Recognition of an SOS-response transcriptional repressor by an antibody Fv

The site on this SOS-response transcriptional repressor poses a problem of mixed chemistry. Its largely helical surface sets lysines beside glutamates, with small polar and hydrophobic side chains between them. A binder must pay for the water it strips from these charges while fitting the shape around them. All structures and outcomes described here are a structural model's predictions, unverified by experiment.

Target sequence: MVYIRTRRRWRKVSVSKKVKALLLEREKKQSDLMEVLGMSSKQSLSNKFSNERWSAEDLVKIAEYCGCKLAFILPNGERITISNADLTDEAET

Starting Fv: VH: EVQLVQSGAEVKKPGESLKISCKGSGYDFTDSEIGWVRQMPGKGLEWMGIILLLSSDTRYSPSFQGQVTISADKSISTAYLQWSSLKASDTAMYYCARDDTDSTDLAFDIWGQGTMVTVSS VL: DIQMTQSPSTLSASVGDRVTITCRASQSIRNYLAWYQQRPGKAPKLLIYKASNLQSGVPSRFSGSGSGTEFTLTISSLQPDDFATYYCQHWYIYSLLSTFGQGTKVEIK

Computed backbone of the complex, before any changes:
């Protein structure tokens, strides 16, 4: 168990730490997330990192930018991927 | 010109508090991580910890966790290293150094000039 | 924990010599390793990042290489300004923790 249960007395396992690590692993600049996520200010990006404000859409966009896929990994090892098409509310064709 | 400028030398007694500073200029300070490095007299470099300036998150070497506090004031482009109660064994040169987060190099490309801290009775 | 061990601890050499300094990790690491030079009384200076990339403004006589657990810094023809102490630094990419090797002092013979 890597996380602490309460915000004040427990160390939180951080999605922001994993996002940072993915960017480093895939050799992508942290500043590029402004465009990838459609942020209009660096303060908005800062807020996502500091407050753990990552939406599913954010994570899919970051994964795709890094040449990766966001997925649930089932106990049998099969994967259920989530892509931008899954998050876009399009009219049925 | 990209620079890190540290506060001046300090002479202190055991038990006193101290806060030393590292001011960045010539770049967007929040596009960096600021690390602190100790060098005891005649010894090698020791990584103490780092502050991620975009998020204000900090990470400490296990050897320094709970011994010092790393912080920053983004409005004046300054990072800090702080002791609540100095020991004679804290006598050392302290460097701050920048990791440029607008790159993927993961290295300290700019260093401050160092702050000598002497703790003696 | 990954330990970083440099060898030799001290090396005596003459101007013009080829100098090789080794940094060994106790476990296989990726290429997140940097090399620094520290002249007496000065702040450290970055030479090499990501094991083999030369930092801008560093003379081409410096080079880095390595794989797995062993990394080297090479000075192809030692110059007077190269008498200094050299440090490797490893980064843990997920935690962003870091460790320096203990240093290698290059002295004039």

Numbering is sequential along each chain rather than by an antibody scheme. Each mutant is made from, and compared with, the reference, meaning the best design so far, initially the starting Fv.

1. The heavy-chain Thr101→Ile + Thr104→Arg mutant is predicted to bind far more weakly than the reference. Thr101 only grazes the target's Lys20 and Gln30, while Thr104 rests against its Glu27 and Lys28. The mutant has no reliable pose. An arginine near Lys28 might be repelled, but either substitution could be responsible.

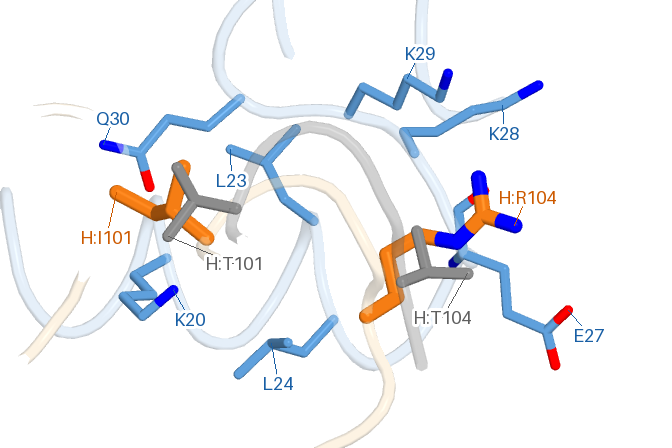
Heavy-chain Thr101→Ile + Thr104→Arg near the target's Lys20, Glu27, Lys28 and Gln30, with old side chains gray, new ones orange and target residues blue. Throughout, dashed lines are the polar contacts of just the one model drawn; the discussion ignores those that don't recur across predictions.

2. Heavy-chain Glu33→Asp is probably a neutral change. The shorter acid keeps the salt bridge to the target's Lys20, suggesting that charge matters more here than reach. Heavy-chain Lys74 gains a hydrogen bond to the target's Ser46, and heavy-chain Thr101 meets its Gln30, without net benefit. The reference stands.

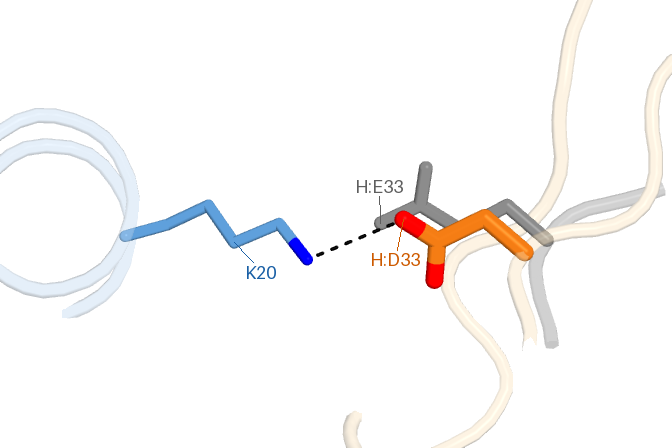
Heavy-chain Glu33→Asp beside the target's Lys20.

3. Once heavy-chain Leu54→Tyr + light-chain Ile93→Phe is introduced, the predicted interaction weakens sharply. Leu54 nestles among the target's Gln30, Lys42, Leu45, Ser46 and Phe49, with a backbone hydrogen bond to Ser46; Ile93 lies on the target's Leu24 and Glu25. No convincing pose emerges, perhaps because a rigid ring crowds one of these places.

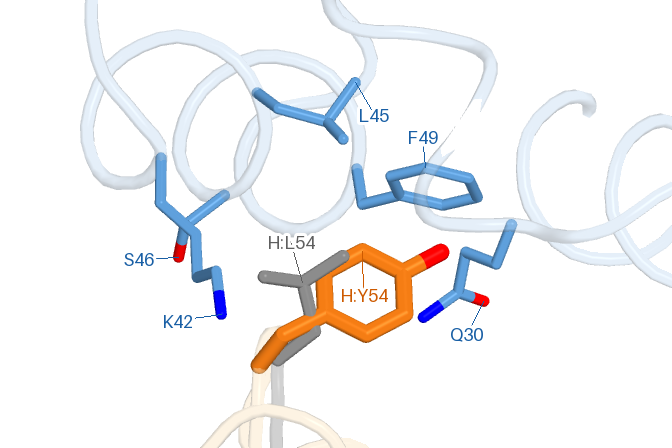
Heavy-chain Leu54→Tyr, laid onto the reference pose, among the target's Gln30, Lys42, Leu45, Ser46 and Phe49.

4. Were the binder to take on heavy-chain Asp31→Ala + Asp102→Tyr, the expected result would be a large loss of binding. Asp31 forms a salt bridge with the target's Lys42, and Asp102 a hydrogen bond with its Ser31. The mutant's placement is uncertain, but removing acids from a partner of this lysine-rich surface is plausibly costly.

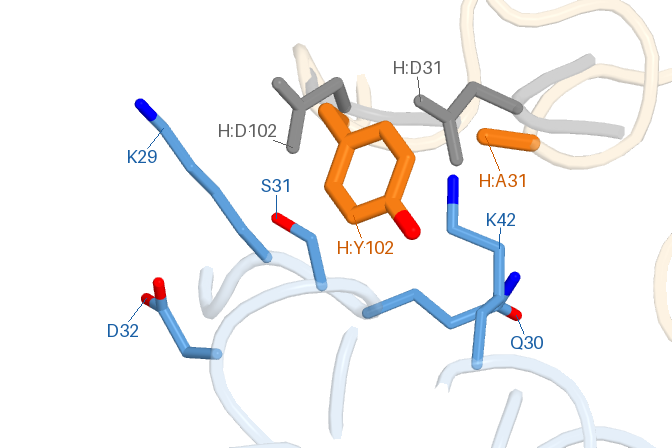
Heavy-chain Asp31→Ala + Asp102→Tyr, laid onto the reference pose, near the target's Lys29, Ser31 and Lys42.

5. Against the reference, the heavy-chain Glu33→Leu mutant is predicted to bind more weakly. The salt bridge to the target's Lys20 disappears, and leucine finds no lasting contact. A new hydrogen bond from heavy-chain Asp102 to the backbone of the target's Ser31 does not compensate. Since aspartate is tolerated, the missing charge is the likely cause.

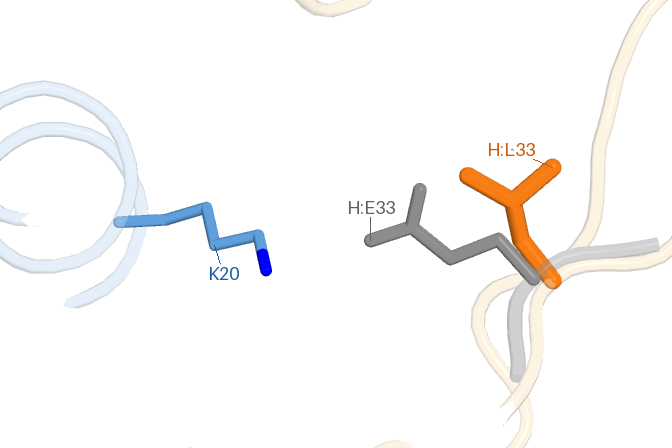
Heavy-chain Glu33→Leu beside the target's Lys20.

6. Heavy-chain Ser55→Thr probably makes a better binder. Serine lies against the target's Phe49 and Ser50, whereas threonine lies against its Ser46. Heavy-chain Asp102 now touches the target's Lys29 and light-chain Ile93 its Ala21, while heavy-chain Arg59 no longer presses on the like-charged Lys17 of the target. The added methyl may subtly reseat the interface. This mutant becomes the reference.

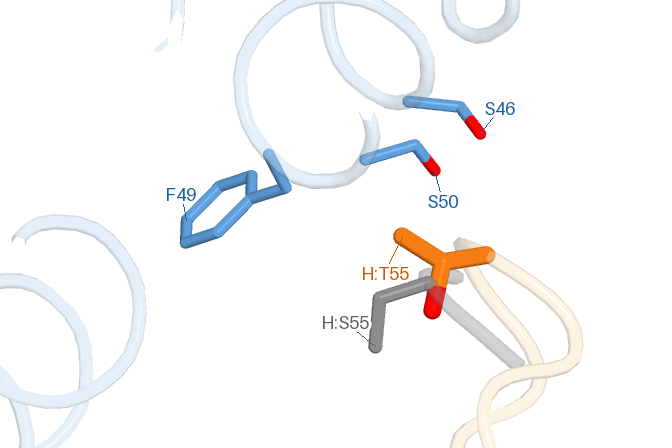
Heavy-chain Ser55→Thr with the target's Ser46, Phe49 and Ser50.

7. With light-chain Tyr92→Arg + Ile93→Thr in place, the modelled interaction weakens. Neither residue at 92 holds a steady contact. Thr93 retains isoleucine's contacts with the target's Ala21 and Leu24 and adds a hydrogen bond to its Glu25, but light-chain Tyr32 loses its own bond to that glutamate. Heavy-chain Thr55 leaves the target's Ser46, and heavy-chain Arg59 returns to its Lys17. The new bond appears to be an exchange rather than a gain.

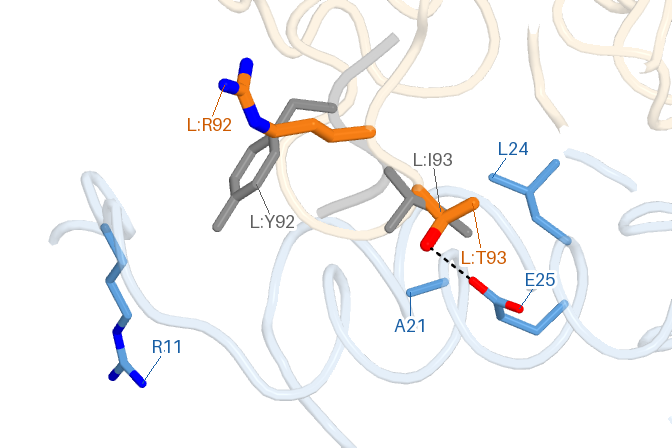
Light-chain Tyr92→Arg + Ile93→Thr near the target's Arg11, Ala21, Leu24 and Glu25.

8. If the binder adopted heavy-chain Asp57→Leu, a severe loss of binding would be expected. Asp57 has no persistent contact with the target, yet its replacement in this background leaves no dependable pose. The contacts do not explain the result.

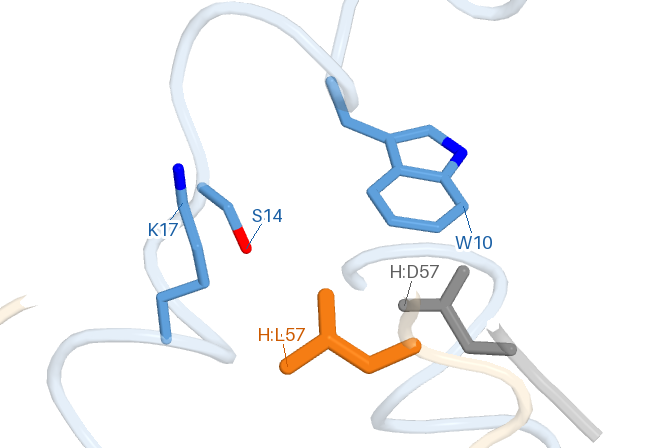
Heavy-chain Asp57→Leu near the target's Trp10, Ser14 and Lys17.

9. The heavy-chain Thr30→Leu + Thr55→Asp mutant binds more weakly than the reference in the prediction. Leu30 trades threonine's hydrogen bond to the target's Lys42 for simple packing. Asp55 leaves the target's Ser46 to pair with its Lys20 and touch its Phe49. The contacts with the target's Lys29 and Ala21 that arrived with Thr55 also vanish, so the new salt bridge seems not to cover the combined losses.

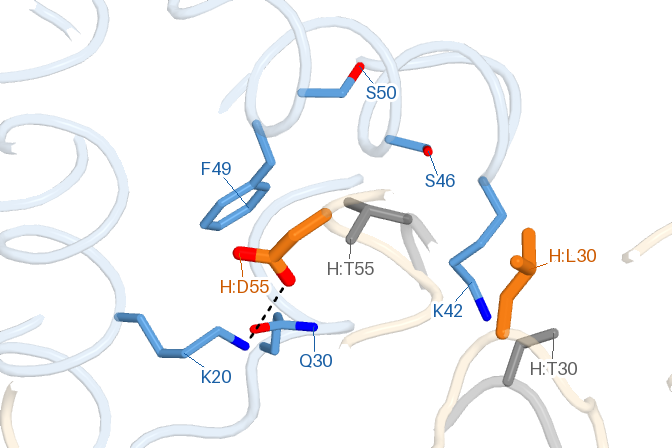
Heavy-chain Thr30→Leu + Thr55→Asp with the target's Lys20, Lys42, Ser46 and Phe49.

10. Light-chain Arg30→Lys + Tyr92→Val + Ile93→Tyr probably makes a much worse binder. In the reference, Arg30 pairs with the target's Glu25, Tyr92 has no stable contact, and Ile93 covers the target's Ala21 and Leu24. The mutant cannot be placed with confidence. Lysine preserves the charge, so suspicion falls partly on another ring at 93, though nothing isolates it.

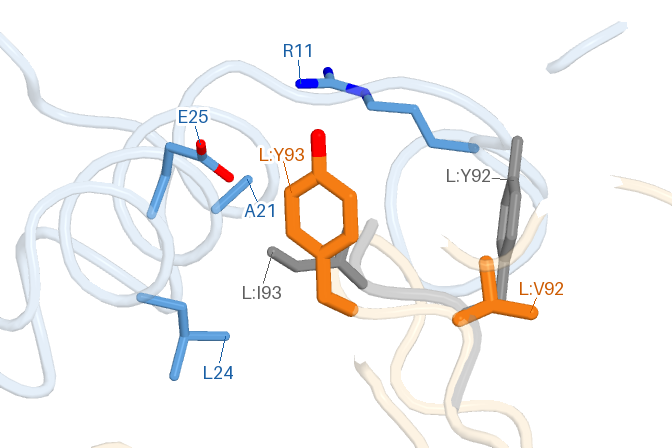
Light-chain Tyr92→Val + Ile93→Tyr near the target's Ala21, Leu24 and Glu25.

11. Once heavy-chain Asp31→Gln + Asp102→Asn + Leu106→Val is introduced, computed binding falls steeply. Asp31 pairs with the target's Lys42, Asp102 engages its Lys29 and Ser31, and Leu106 touches its Leu24. No trustworthy pose remains. Amides can hydrogen-bond but lack the charge that attracts lysine, and the shorter valine may fall short of Leu24.

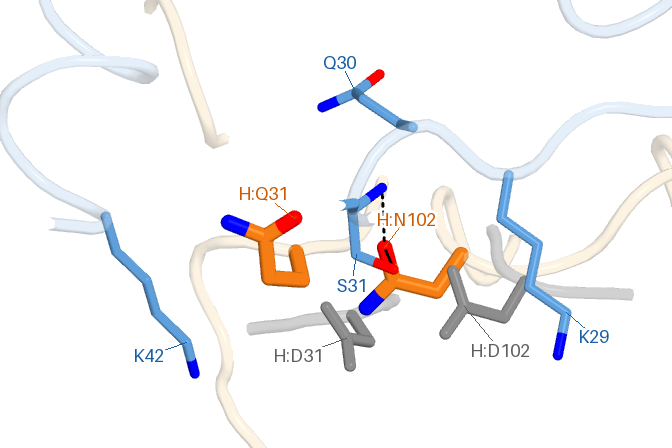
Heavy-chain Asp31→Gln + Asp102→Asn near the target's Lys29, Ser31 and Lys42.

12. Were the binder to carry heavy-chain Leu54→Phe + Asp102→Gly + Leu106→Glu, the predicted result would be far weaker binding. The substitutions put a ring where Leu54 meets the target's Gln30, Leu45, Ser46 and Phe49, delete the acid at its Ser31, and bring a charge to its hydrophobic Leu24. Any of these might account for the unresolved pose.

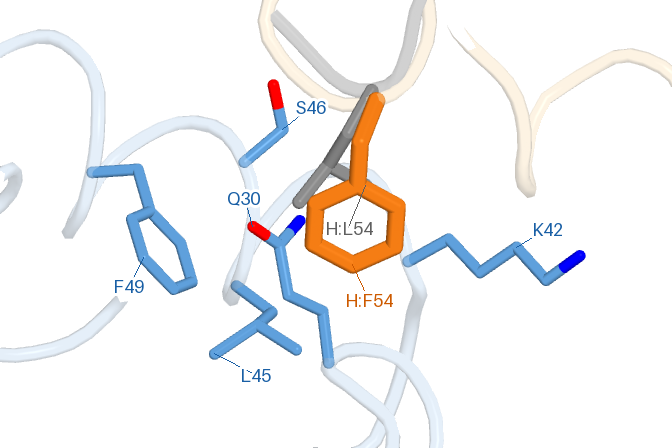
Heavy-chain Leu54→Phe among the target's Gln30, Leu45, Ser46 and Phe49.

13. Compared with the reference, the heavy-chain Leu52→Ile + Arg59→Tyr mutant is predicted to bind much more weakly. Leu52 lies against the target's Lys20, and Arg59 sits near its Lys17. Removing that like-charge pairing might seem helpful, yet the mutant has no credible pose. The contacts offer no clear explanation.

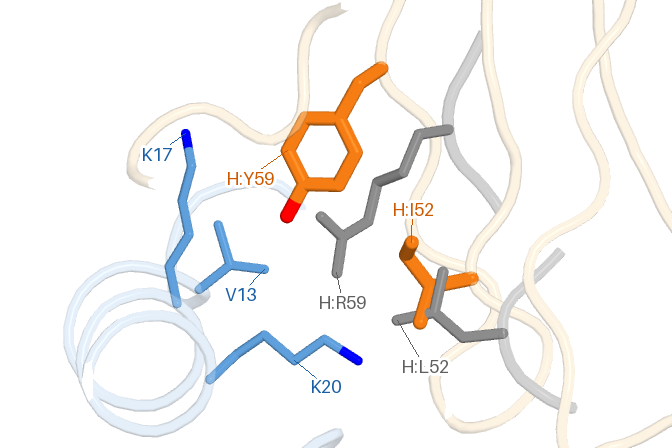
Heavy-chain Leu52→Ile + Arg59→Tyr near the target's Val13, Lys17 and Lys20.

14. Heavy-chain Asp102→Glu + light-chain Ile93→Val probably yields a better binder. Glu102 preserves the contact with the target's Lys29 and the hydrogen bond to its Ser31, and Val93 still covers its Ala21 and Leu24. Heavy-chain Thr101 and Thr104 gain contact with the target's Gln30 and Lys29 respectively, while heavy-chain Leu54 and Thr55 give up some packing. Retaining the chemistry while adjusting length may improve the fit, though the credit cannot be divided. This mutant becomes the reference.

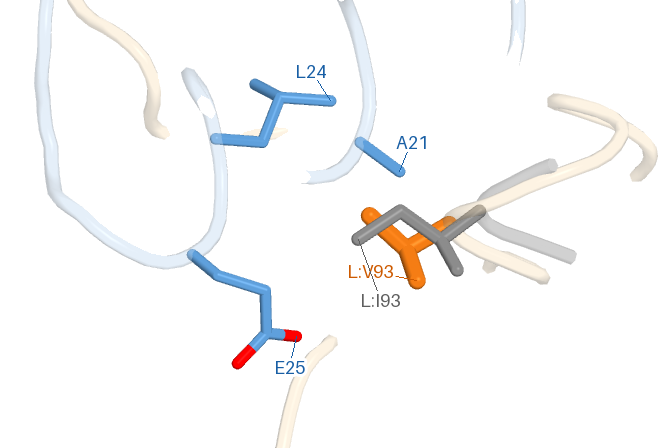
Light-chain Ile93→Val against the target's Ala21, Leu24 and Glu25.

15. On introducing heavy-chain Thr101→Leu + Thr104→Leu, the modelled interaction weakens greatly. Thr101 rests on the target's Gln30, and Thr104 along its Glu27, Lys28 and Lys29. The mutant finds no secure pose. As in mutant 1, a larger hydrophobic residue at 101 may fit poorly, but the substitution is not tested alone.

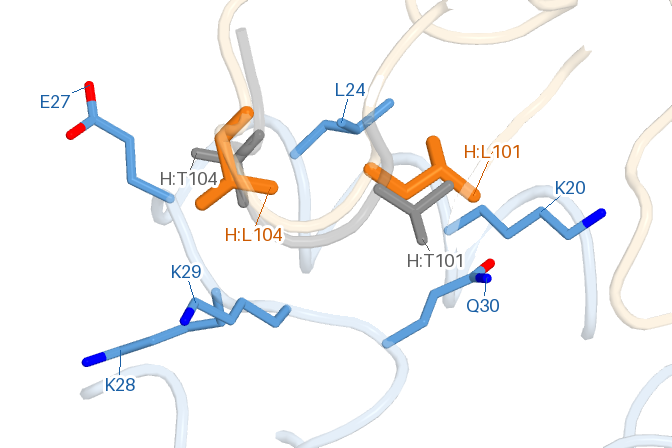
Heavy-chain Thr101→Leu + Thr104→Leu near the target's Glu27, Lys28, Lys29 and Gln30.

16. Were the binder to take on heavy-chain Leu52→Asp + Asp57→Leu + Thr104→Leu, the predicted result would be improved binding. Where Leu52 merely touches the target's Lys20, Asp52 forms a salt bridge with it and a hydrogen bond to its Gln30. Leu57 packs against the target's Ser16, Lys17 and Lys20, and Leu104 keeps threonine's contacts with its Glu27, Lys28 and Lys29. The pose shifts: heavy-chain Leu54 leaves the target's Leu45 and Phe49, and heavy-chain Thr55 takes up Phe49. Since Leu57 alone is damaging in an earlier background, it may depend on the acid moving from 57 to 52. All three substitutions are kept.

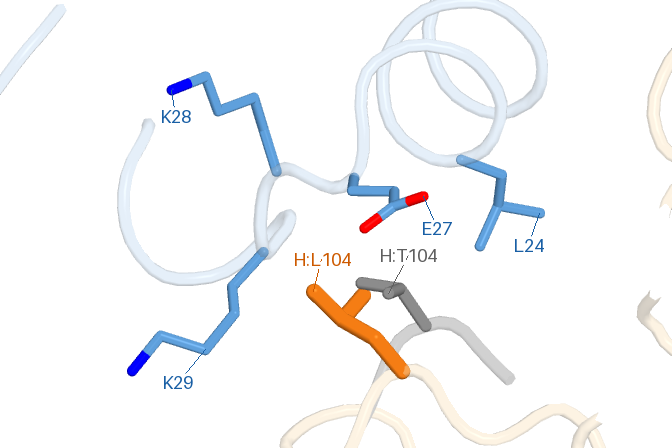
Heavy-chain Thr104→Leu with the target's Leu24, Glu27, Lys28 and Lys29.

Mutant 16 is the best design overall, with a confidently modelled interface and far better predicted binding than the start. It carries heavy-chain Leu52→Asp + Ser55→Thr + Asp57→Leu + Asp102→Glu + Thr104→Leu and light-chain Ile93→Val.

Final Fv: VH: EVQLVQSGAEVKKPGESLKISCKGSGYDFTDSEIGWVRQMPGKGLEWMGIIDLLTSLTRYSPSFQGQVTISADKSISTAYLQWSSLKASDTAMYYCARDDTESLDLAFDIWGQGTMVTVSS VL: DIQMTQSPSTLSASVGDRVTITCRASQSIRNYLAWYQQRPGKAPKLLIYKASNLQSGVPSRFSGSGSGTEFTLTISSLQPDDFATYYCQHWYVYSLLSTFGQGTKVEIK

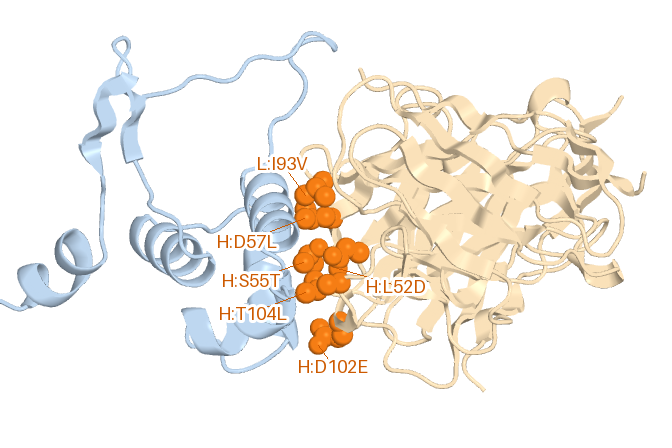
The final complex, with the target pale blue, the binder pale orange and side chains that differ from the start as orange spheres.

The predictions favor a binder that meets this target's lysines with acids. Heavy-chain Glu33 and Asp52 pair with the target's Lys20, heavy-chain Asp28 and Asp31 with its Lys42, and heavy-chain Glu102 with its Lys29, while also hydrogen-bonding to its Ser31. Either acid serves at heavy-chain 33. Light-chain Arg30 supplies the opposite charge for the target's Glu25.

Between the charges, the favored side chains are mostly aliphatic or small. Heavy-chain Leu106 and light-chain Val93 cover the target's Leu24, heavy-chain Leu54 lies on its Gln30 and Lys42, and heavy-chain Thr55 meets its Phe49. Heavy-chain Leu57 and Leu104 lie along lysine-bearing stretches of the target, although they are favored only together with heavy-chain Asp52.

The predictions discourage replacing the acid at heavy-chain 33 with leucine, or introducing heavy-chain Leu57 alone. On the weaker evidence of combined substitutions, they also discourage neutralizing heavy-chain 31 and 102, enlarging heavy-chain 101, and placing aromatic rings at heavy-chain 54 or light-chain 93.